How can a binder grip a surface where greasy side chains sit among charged ones? This site, on a response regulator transcription factor from Enterobacterales, posed that problem. Its helices and loops offered aliphatic and aromatic groups to bury, alongside lysine, arginine and glutamate, whose charges are costly to remove from water.

The target sequence was: MNKPKQKNKLRLGVSDESPFIFYSIQNILVKEFSELDIISYPVEADHLLSVIREDMPDILITDFCFNFERNDVNGVKKIEQIHKKNPDLKTIIFTAQNSQAILKSILQIPVNAIVHKRDDIRDLVKAFNWVCSSNTGIYYSEQMKNLMLSAPADPAQTLLSPSEVEVIRLFAIGYSLMEIAKARKRSISTVATQKYNAMRKLQLQSNTDLIKYVFAQELI

The starting binder was a nanobody: QWQLVESGGGLVQAGGSLRLSCTASGFTFSTATMGWYRQTAGNEREWVAFIVPTGVIVYADSVKGRFTISRDNAKNTVYLQMNSLKPEDTAVYYCAAIRLVSGTLRKYWGQGTPVTVSS

Co-folded model of the target and the binder:
Amino acid sequence: MNKPKQKNKLRLGVSDESPFIFYSIQNILVKEFSELDIISYPVEADHLLSVIREDMPDILITDFCFNFERNDVNGVKKIEQIHKKNPDLKTIIFTAQNSQAILKSILQIPVNAIVHKRDDIRDLVKAFNWVCSSNTGIYYSEQMKNLMLSAPADPAQTLLSPSEVEVIRLFAIGYSLMEIAKARKRSISTVATQKYNAMRKLQLQSNTDLIKYVFAQELI
Amino acid sequence: QWQLVESGGGLVQAGGSLRLSCTASGFTFSTATMGWYRQTAGNEREWVAFIVPTGVIVYADSVKGRFTISRDNAKNTVYLQMNSLKPEDTAVYYCAAIRLVSGTLRKYWGQGTPVTVSS
Repeated sequence: MNKPKQKNKLRLGVSDESPFIFYSIQNILVKEFSELDIISYPVEADHLLSVIREDMPDILITDFCFNFERNDVNGVKKIEQIHKKNPDLKTIIFTAQNSQAILKSILQIPVNAIVHKRDDIRDLVKAFNWVCSSNTGIYYSEQMKNLMLSAPADPAQTLLSPSEVEVIRLFAIGYSLMEIAKARKRSISTVATQKYNAMRKLQLQSNTDLIKYVFAQELI
Repeated sequence: QWQLVESGGGLVQAGGSLRLSCTASGFTFSTATMGWYRQTAGNEREWVAFIVPTGVIVYADSVKGRFTISRDNAKNTVYLQMNSLKPEDTAVYYCAAIRLVSGTLRKYWGQGTPVTVSS
């Protein structure tokens, strides 16, 4: 043995519910980085934190995760909890989320990159390089840059409240405003206002678009 | 006591078709949102399609254009017509019902019906 070489494998955790996302990440990043260990991590925040405590990655790729049992109606608390428990963990947000309010709500968390799932997968390679190079600031993929750095289309756009989310969830599975009002022990006018405010905040123009949003974002 | 019973799974060649059925009892079917999930080995369940009592239908991107969900309220049955099947569609398919019960959204699952798509 002429000389010992100490190899430092980078450990990449991937927390995403889709096996296609995991395999896509593995395929592209292994080709670009010779000493990379890629590990599939749980999606649900409590399980994820448990696994991270026992098997800490160098970099975590994660998405938002709605959790109604923990009142995480915007999917942000997972990311907050990860950083709170692991303040030095480098994170890449890899998401199909298009809501400026939800995306901007994580800017108070020192995430390292935000990459949109509809962007070219090579943006993920660039984000990974950015994070590995210990750059300051946040890397944004192309479409994400447009979403995050532009002014809001509606200045009144804010996060959805728990009540607004519950109203649109019930509406999406077929309940009338009267039925929702009865179930929630509120007036019909209160429920109508909550639905209207949710649609305005989400910039949705029709009931059909609202229903599609609820299912596409897995709010059910 | 409620029940969801799936049927119609089996082995089919890639490019083929299969029709799943799910018959419900023990709750008012016509007011429930009905849908299908699927689960491959070692992965979490993923949604496939939903049909709301008002007639609105939503599909996951991976099946849109190939799968069709429908319901027959007279028979308390929801169907999933699966066309142009791919090996990637191999999974256990679960019927689901979503209802508001005592102010809480509840999701009910069938036992699942396996579908295998051979290349």

Residues are numbered sequentially along each chain, not by an antibody scheme. Every structure and outcome here came from computation rather than experiment.

At the start, the binder's Thr33, Val52, Ile98 and Leu105 gathered around the target's Ile173, while its Phe50, Val52 and Val58 met the target's Phe215. In the binder's framework, Trp47 hydrogen-bonded to target Glu218 and Asn43 touched target Pro19. Each variant carried one swap, made on the best design so far.

In silico, the V52W variant's affinity declined relative to the starting design. Valine at this CDR2 position had rested against the target's Ile173 and Phe215. With tryptophan, the binder could not be placed reliably, so it is only an inference that the rigid double ring was too large for the space.

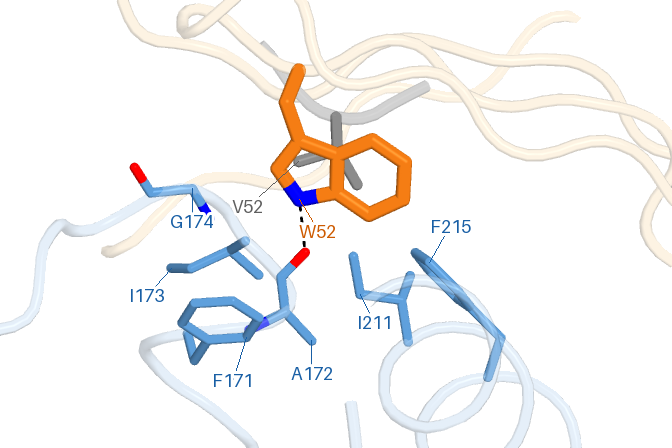
The V52W swap, with the old side chain in gray, the new one in orange, and target residues including Ile173, Ile211 and Phe215 in blue. Throughout, dashed lines are the polar contacts of just the one model drawn; the text goes by what most predictions agree on, which may be fewer bonds.

For the F50Y variant, the predicted strength of binding persisted, and the swap was not kept. Either ring at this CDR2 position lay against target Phe215, so the added hydroxyl seemed tolerable. The binder shifted, bringing its Leu100 to target Phe68 and taking its Asn43 off target Pro19.

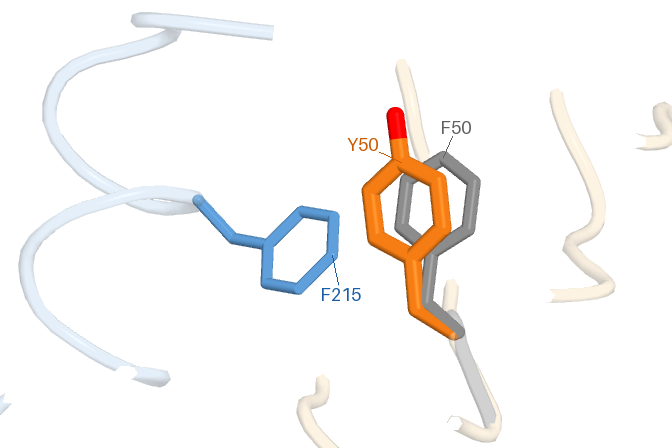
The F50Y swap beside the target's Phe215.

With I98E, affinity for the target was expected to decrease. Isoleucine in CDR3 had covered the target's Ile173 and Ile220, and the variant had no dependable bound structure. A plausible reason was the cost of pressing a charged carboxylate against hydrocarbon.

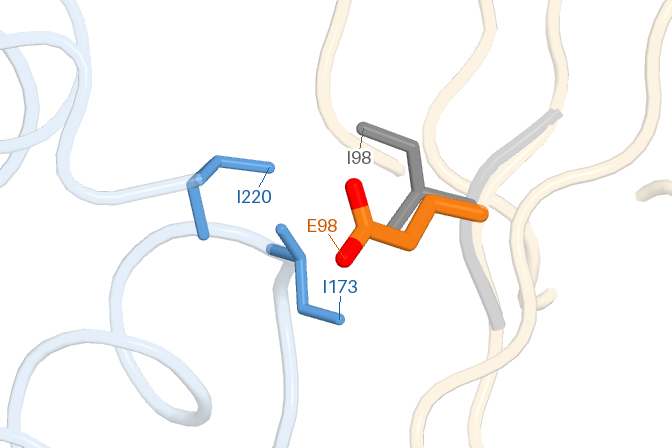
The I98E swap with the target's Ile173 and Ile220.

The T33L variant, also built from the starting design, was modelled as the weaker binder. Threonine in CDR1 had both touched target Ile173 and hydrogen-bonded to its backbone. Leucine is larger and lacks the hydroxyl, and either difference could have mattered, but its own contacts remained uncertain.

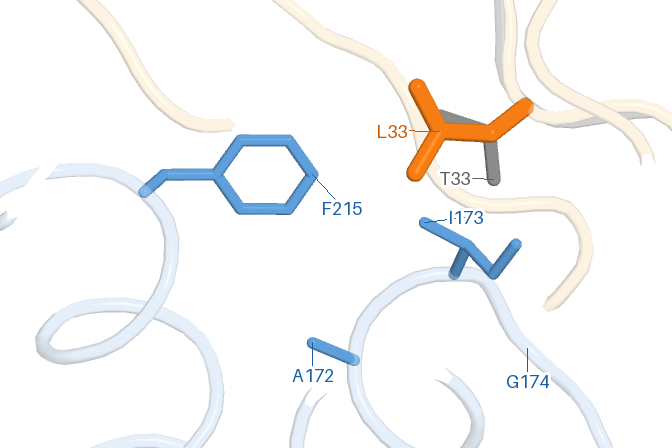
The T33L swap with the target's Ala172, Ile173, Gly174 and Phe215.

There was reason to expect that L100R made binding neither stronger nor weaker. This CDR3 leucine had contacted the target's Leu170 and Tyr175, with a hydrogen bond from its own backbone to the tyrosine. Arginine lost that bond and lay against target Phe68 and Tyr175. As the binder moved, its Trp47 traded target Glu218 for Phe215, its Asn43 left target Pro19, and its Glu44 reached target Lys117 and Arg118. Gains and losses may have cancelled.

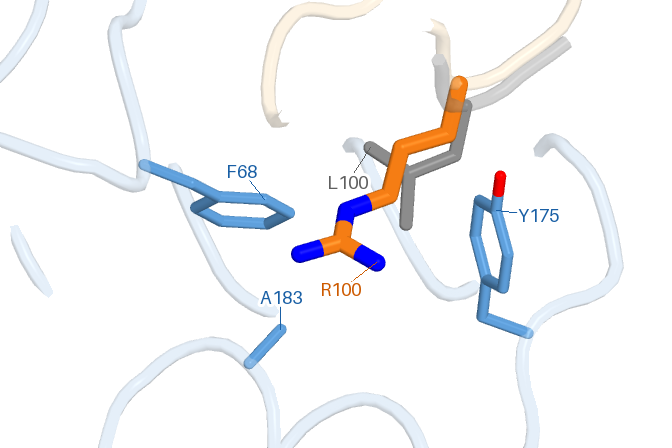
The L100R swap with the target's Phe68, Tyr175 and Ala183.

In silico, the V56F variant's affinity was on par with the best design so far. Valine in CDR2 had touched target Ile211, and the ring reached Thr208 and Lys212 as well, while binder Trp47 gained target Phe215. The contacts did not explain why this broader coverage brought no benefit.

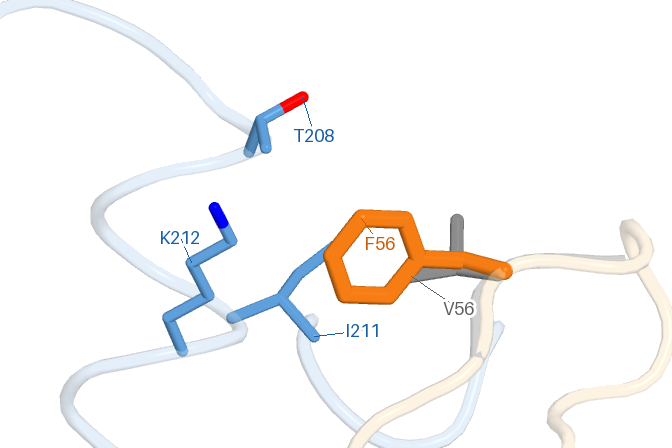
The V56F swap with the target's Thr208, Ile211 and Lys212.

For the I98V variant, the computed strength of binding held steady. Valine, one carbon smaller, still reached the target's Ile173 and Ile220, apparently preserving the nonpolar surface that glutamate could not supply. The binder slid off target Pro19 and Glu218, while its Trp47, Val58 and Lys107 picked up target Ala216, Ile211 and Ile220, respectively.

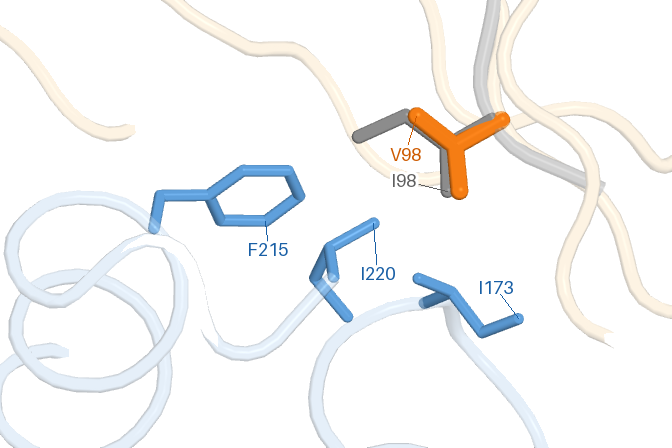
The I98V swap with the target's Ile173, Phe215 and Ile220.

With L100V, affinity was predicted to stay put. Valine exchanged target Leu170 for Phe68 but kept both the contact and the backbone hydrogen bond with Tyr175. Binder Trp47 moved from target Glu218 to Phe215 and Ala216, and the framework touched target Arg118 instead of Pro19. Leucine's full length seemed unnecessary.

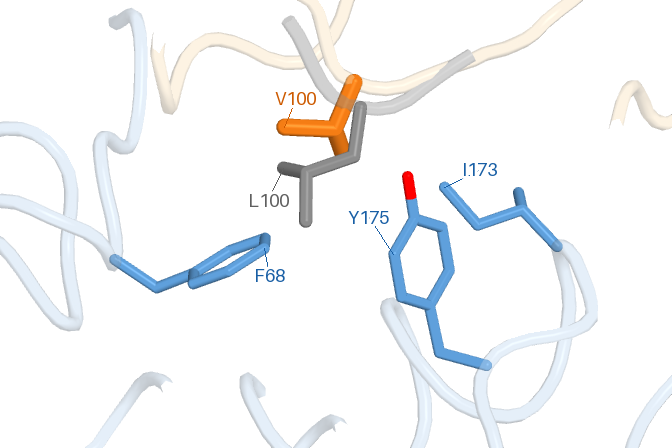
The L100V swap with the target's Phe68, Ile173 and Tyr175.

The T33M variant, made from the still unchanged starting design, was the weaker binder by prediction. No trustworthy arrangement of the complex emerged. Methionine is more flexible than leucine, yet it too is bulkier than threonine and cannot replace the hydroxyl's bond to the backbone of target Ile173. Together, these swaps suggested a need for small size, hydrogen bonding, or both.

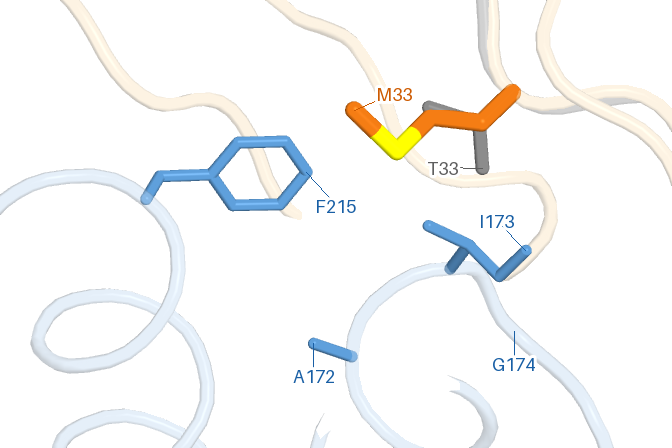
The T33M swap with the target's Ala172, Ile173, Gly174 and Phe215.

There was reason to expect that L100F left binding about as strong as before. The ring met target Phe68 and Tyr175, giving up Leu170 and the backbone hydrogen bond. The binder again left target Pro19 and Glu218, its Trp47 settling against target Lys212, Phe215 and Ala216. Position 100 thus appeared permissive, perhaps because every side chain tried could still lean on target Tyr175.

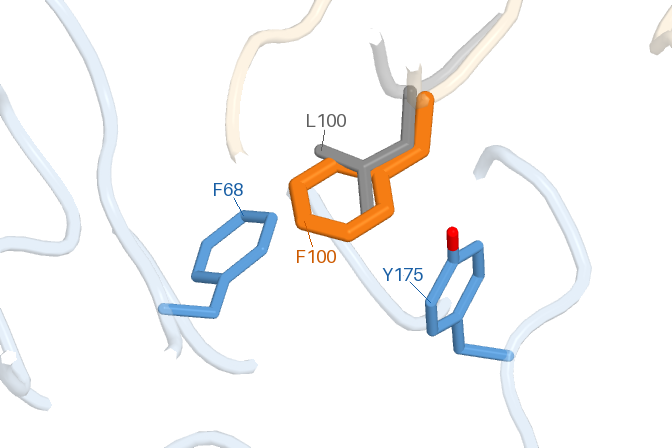
The L100F swap with the target's Phe68 and Tyr175.

In silico, the R99N variant's affinity roughly matched that of the starting design, which remained the best so far. This CDR3 arginine had only grazed target Tyr175, and asparagine found no consistent partner, so there was probably little to lose. Elsewhere, contacts with target Pro19 and Glu218 disappeared, binder Ile98 reached target Phe215, and target Lys212 gained contact with binder Trp47 and a salt bridge to binder Asp61.

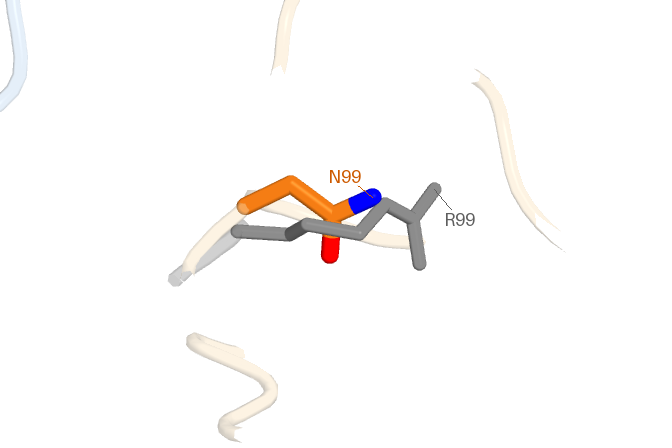
The R99N swap, with no target residue near enough to be drawn.

For the P53F variant, the predicted strength of binding grew greatly, making it the best design so far. Proline in CDR2 had merely brushed the target's Ile173 and Gly174, whereas phenylalanine lay against both and reached Tyr175. Glycine leaves its backbone accessible, so this stretch plausibly suited a broad, flat ring, although removing proline's constraint on the loop may also have helped. In the shifted complex, binder Trp47 exchanged target Glu218 for Lys212 and Phe215, and binder Val52 lost target Phe215. The gain came despite binder Glu44 approaching the like charge of target Glu218.

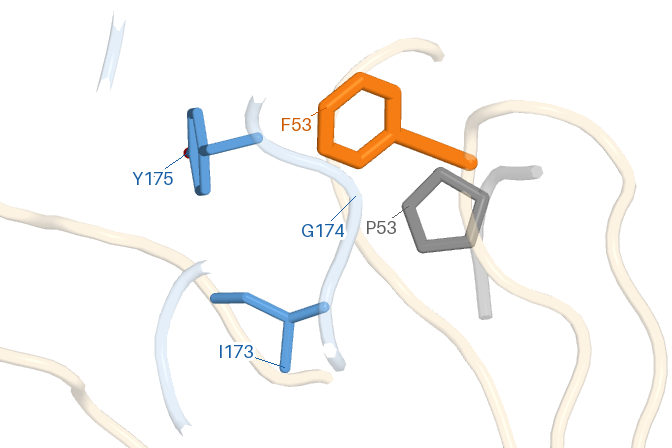
The P53F swap with the target's Ile173, Gly174 and Tyr175.

With I98S added to the P53F design, affinity was expected to decrease sharply, and the swap was dropped. Isoleucine had been contacting the target's Ile173, Phe215 and Ile220, but serine scarcely reached the isoleucines. Binder Thr33 gained target Phe215 and binder Glu44 moved away from target Glu218, without making up the loss. Read with the glutamate and valine variants, this pointed to a need for nonpolar bulk at position 98.

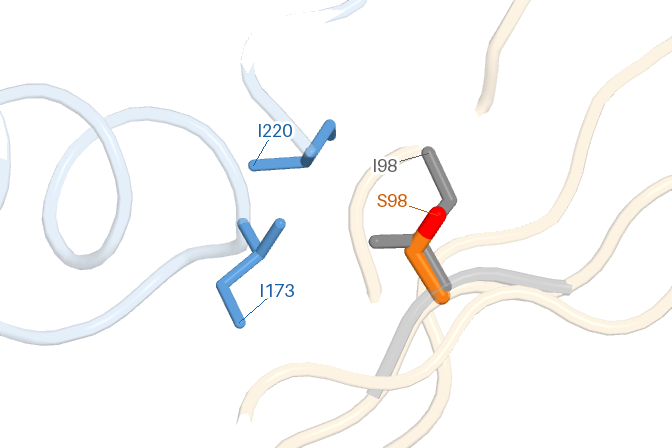
The I98S swap with the target's Ile173 and Ile220.

The V52L variant, built from the P53F design, was predicted to be the stronger binder and became the best design so far. Valine had by then touched only target Ile173, while leucine also reached Ala172, Gly174 and Ile211. The accompanying shift brought binder Val58 against target Phe215. Leucine probably filled space that valine left empty without the crowding suspected for tryptophan, though tryptophan had been tried only before P53F.

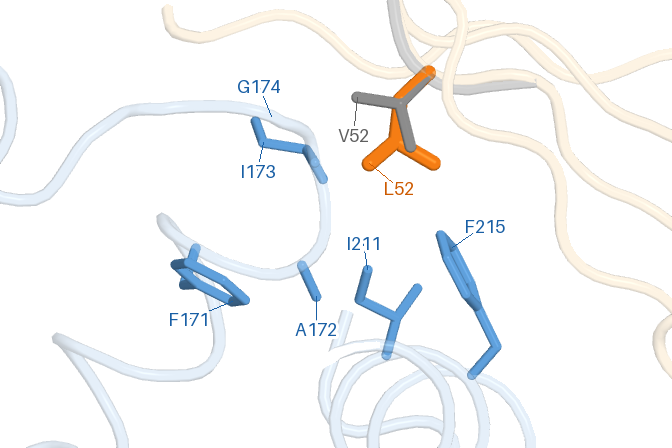
The V52L swap with target residues including Ala172, Ile173, Gly174 and Ile211.

There was reason to expect that Y59E neither strengthened nor weakened binding, and it was not carried forward. Tyrosine and glutamate at this CDR2 position each made only glancing contact with target Lys212. An opposite charge nearby was evidently not enough to produce a salt bridge.

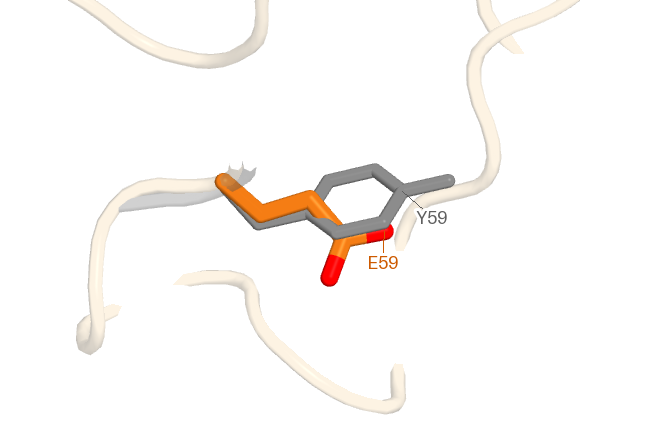
The Y59E swap, with no target residue near enough to be drawn.

The best design overall was V52L/P53F, predicted to bind far better than the start, with moderate confidence in its modelled interface.

Its sequence was: QWQLVESGGGLVQAGGSLRLSCTASGFTFSTATMGWYRQTAGNEREWVAFILFTGVIVYADSVKGRFTISRDNAKNTVYLQMNSLKPEDTAVYYCAAIRLVSGTLRKYWGQGTPVTVSS

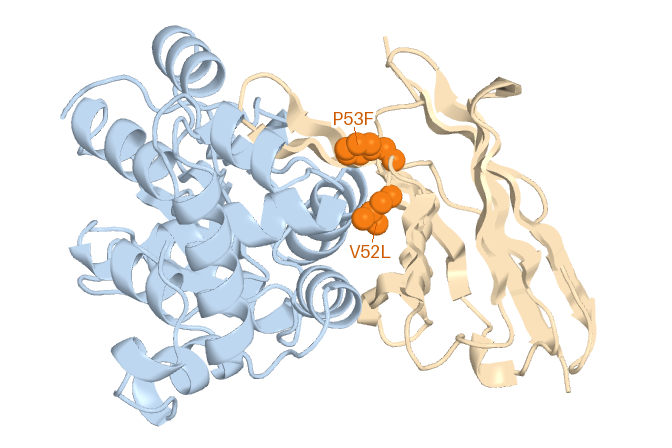
The final complex, with the target in pale blue, the binder in pale orange, and the side chains changed by V52L/P53F as orange spheres.

The predictions favored a binder that surrounded the target's Ile173 with closely fitting, mostly nonpolar side chains. On the binder, that meant an aromatic ring at 53 extending over target Gly174 and Tyr175, a medium-sized aliphatic residue at 52, a small hydrogen-bonding threonine at 33, and a branched hydrophobic residue at 98, facing target Phe215 and Ile220 as well. The binder's Trp47, Phe50 and Val58 also covered target Phe215, its Leu105 lay against target Leu170 and Ile173, and its Asp61 paired with target Lys212, although of these only position 50 was varied.

The swaps tried at binder positions 50, 56, 59, 99 and 100 made little predicted difference, even when they added contacts. What the predictions disfavored was tryptophan at 52, a larger nonpolar replacement for Thr33, and an acidic or small polar side chain at 98.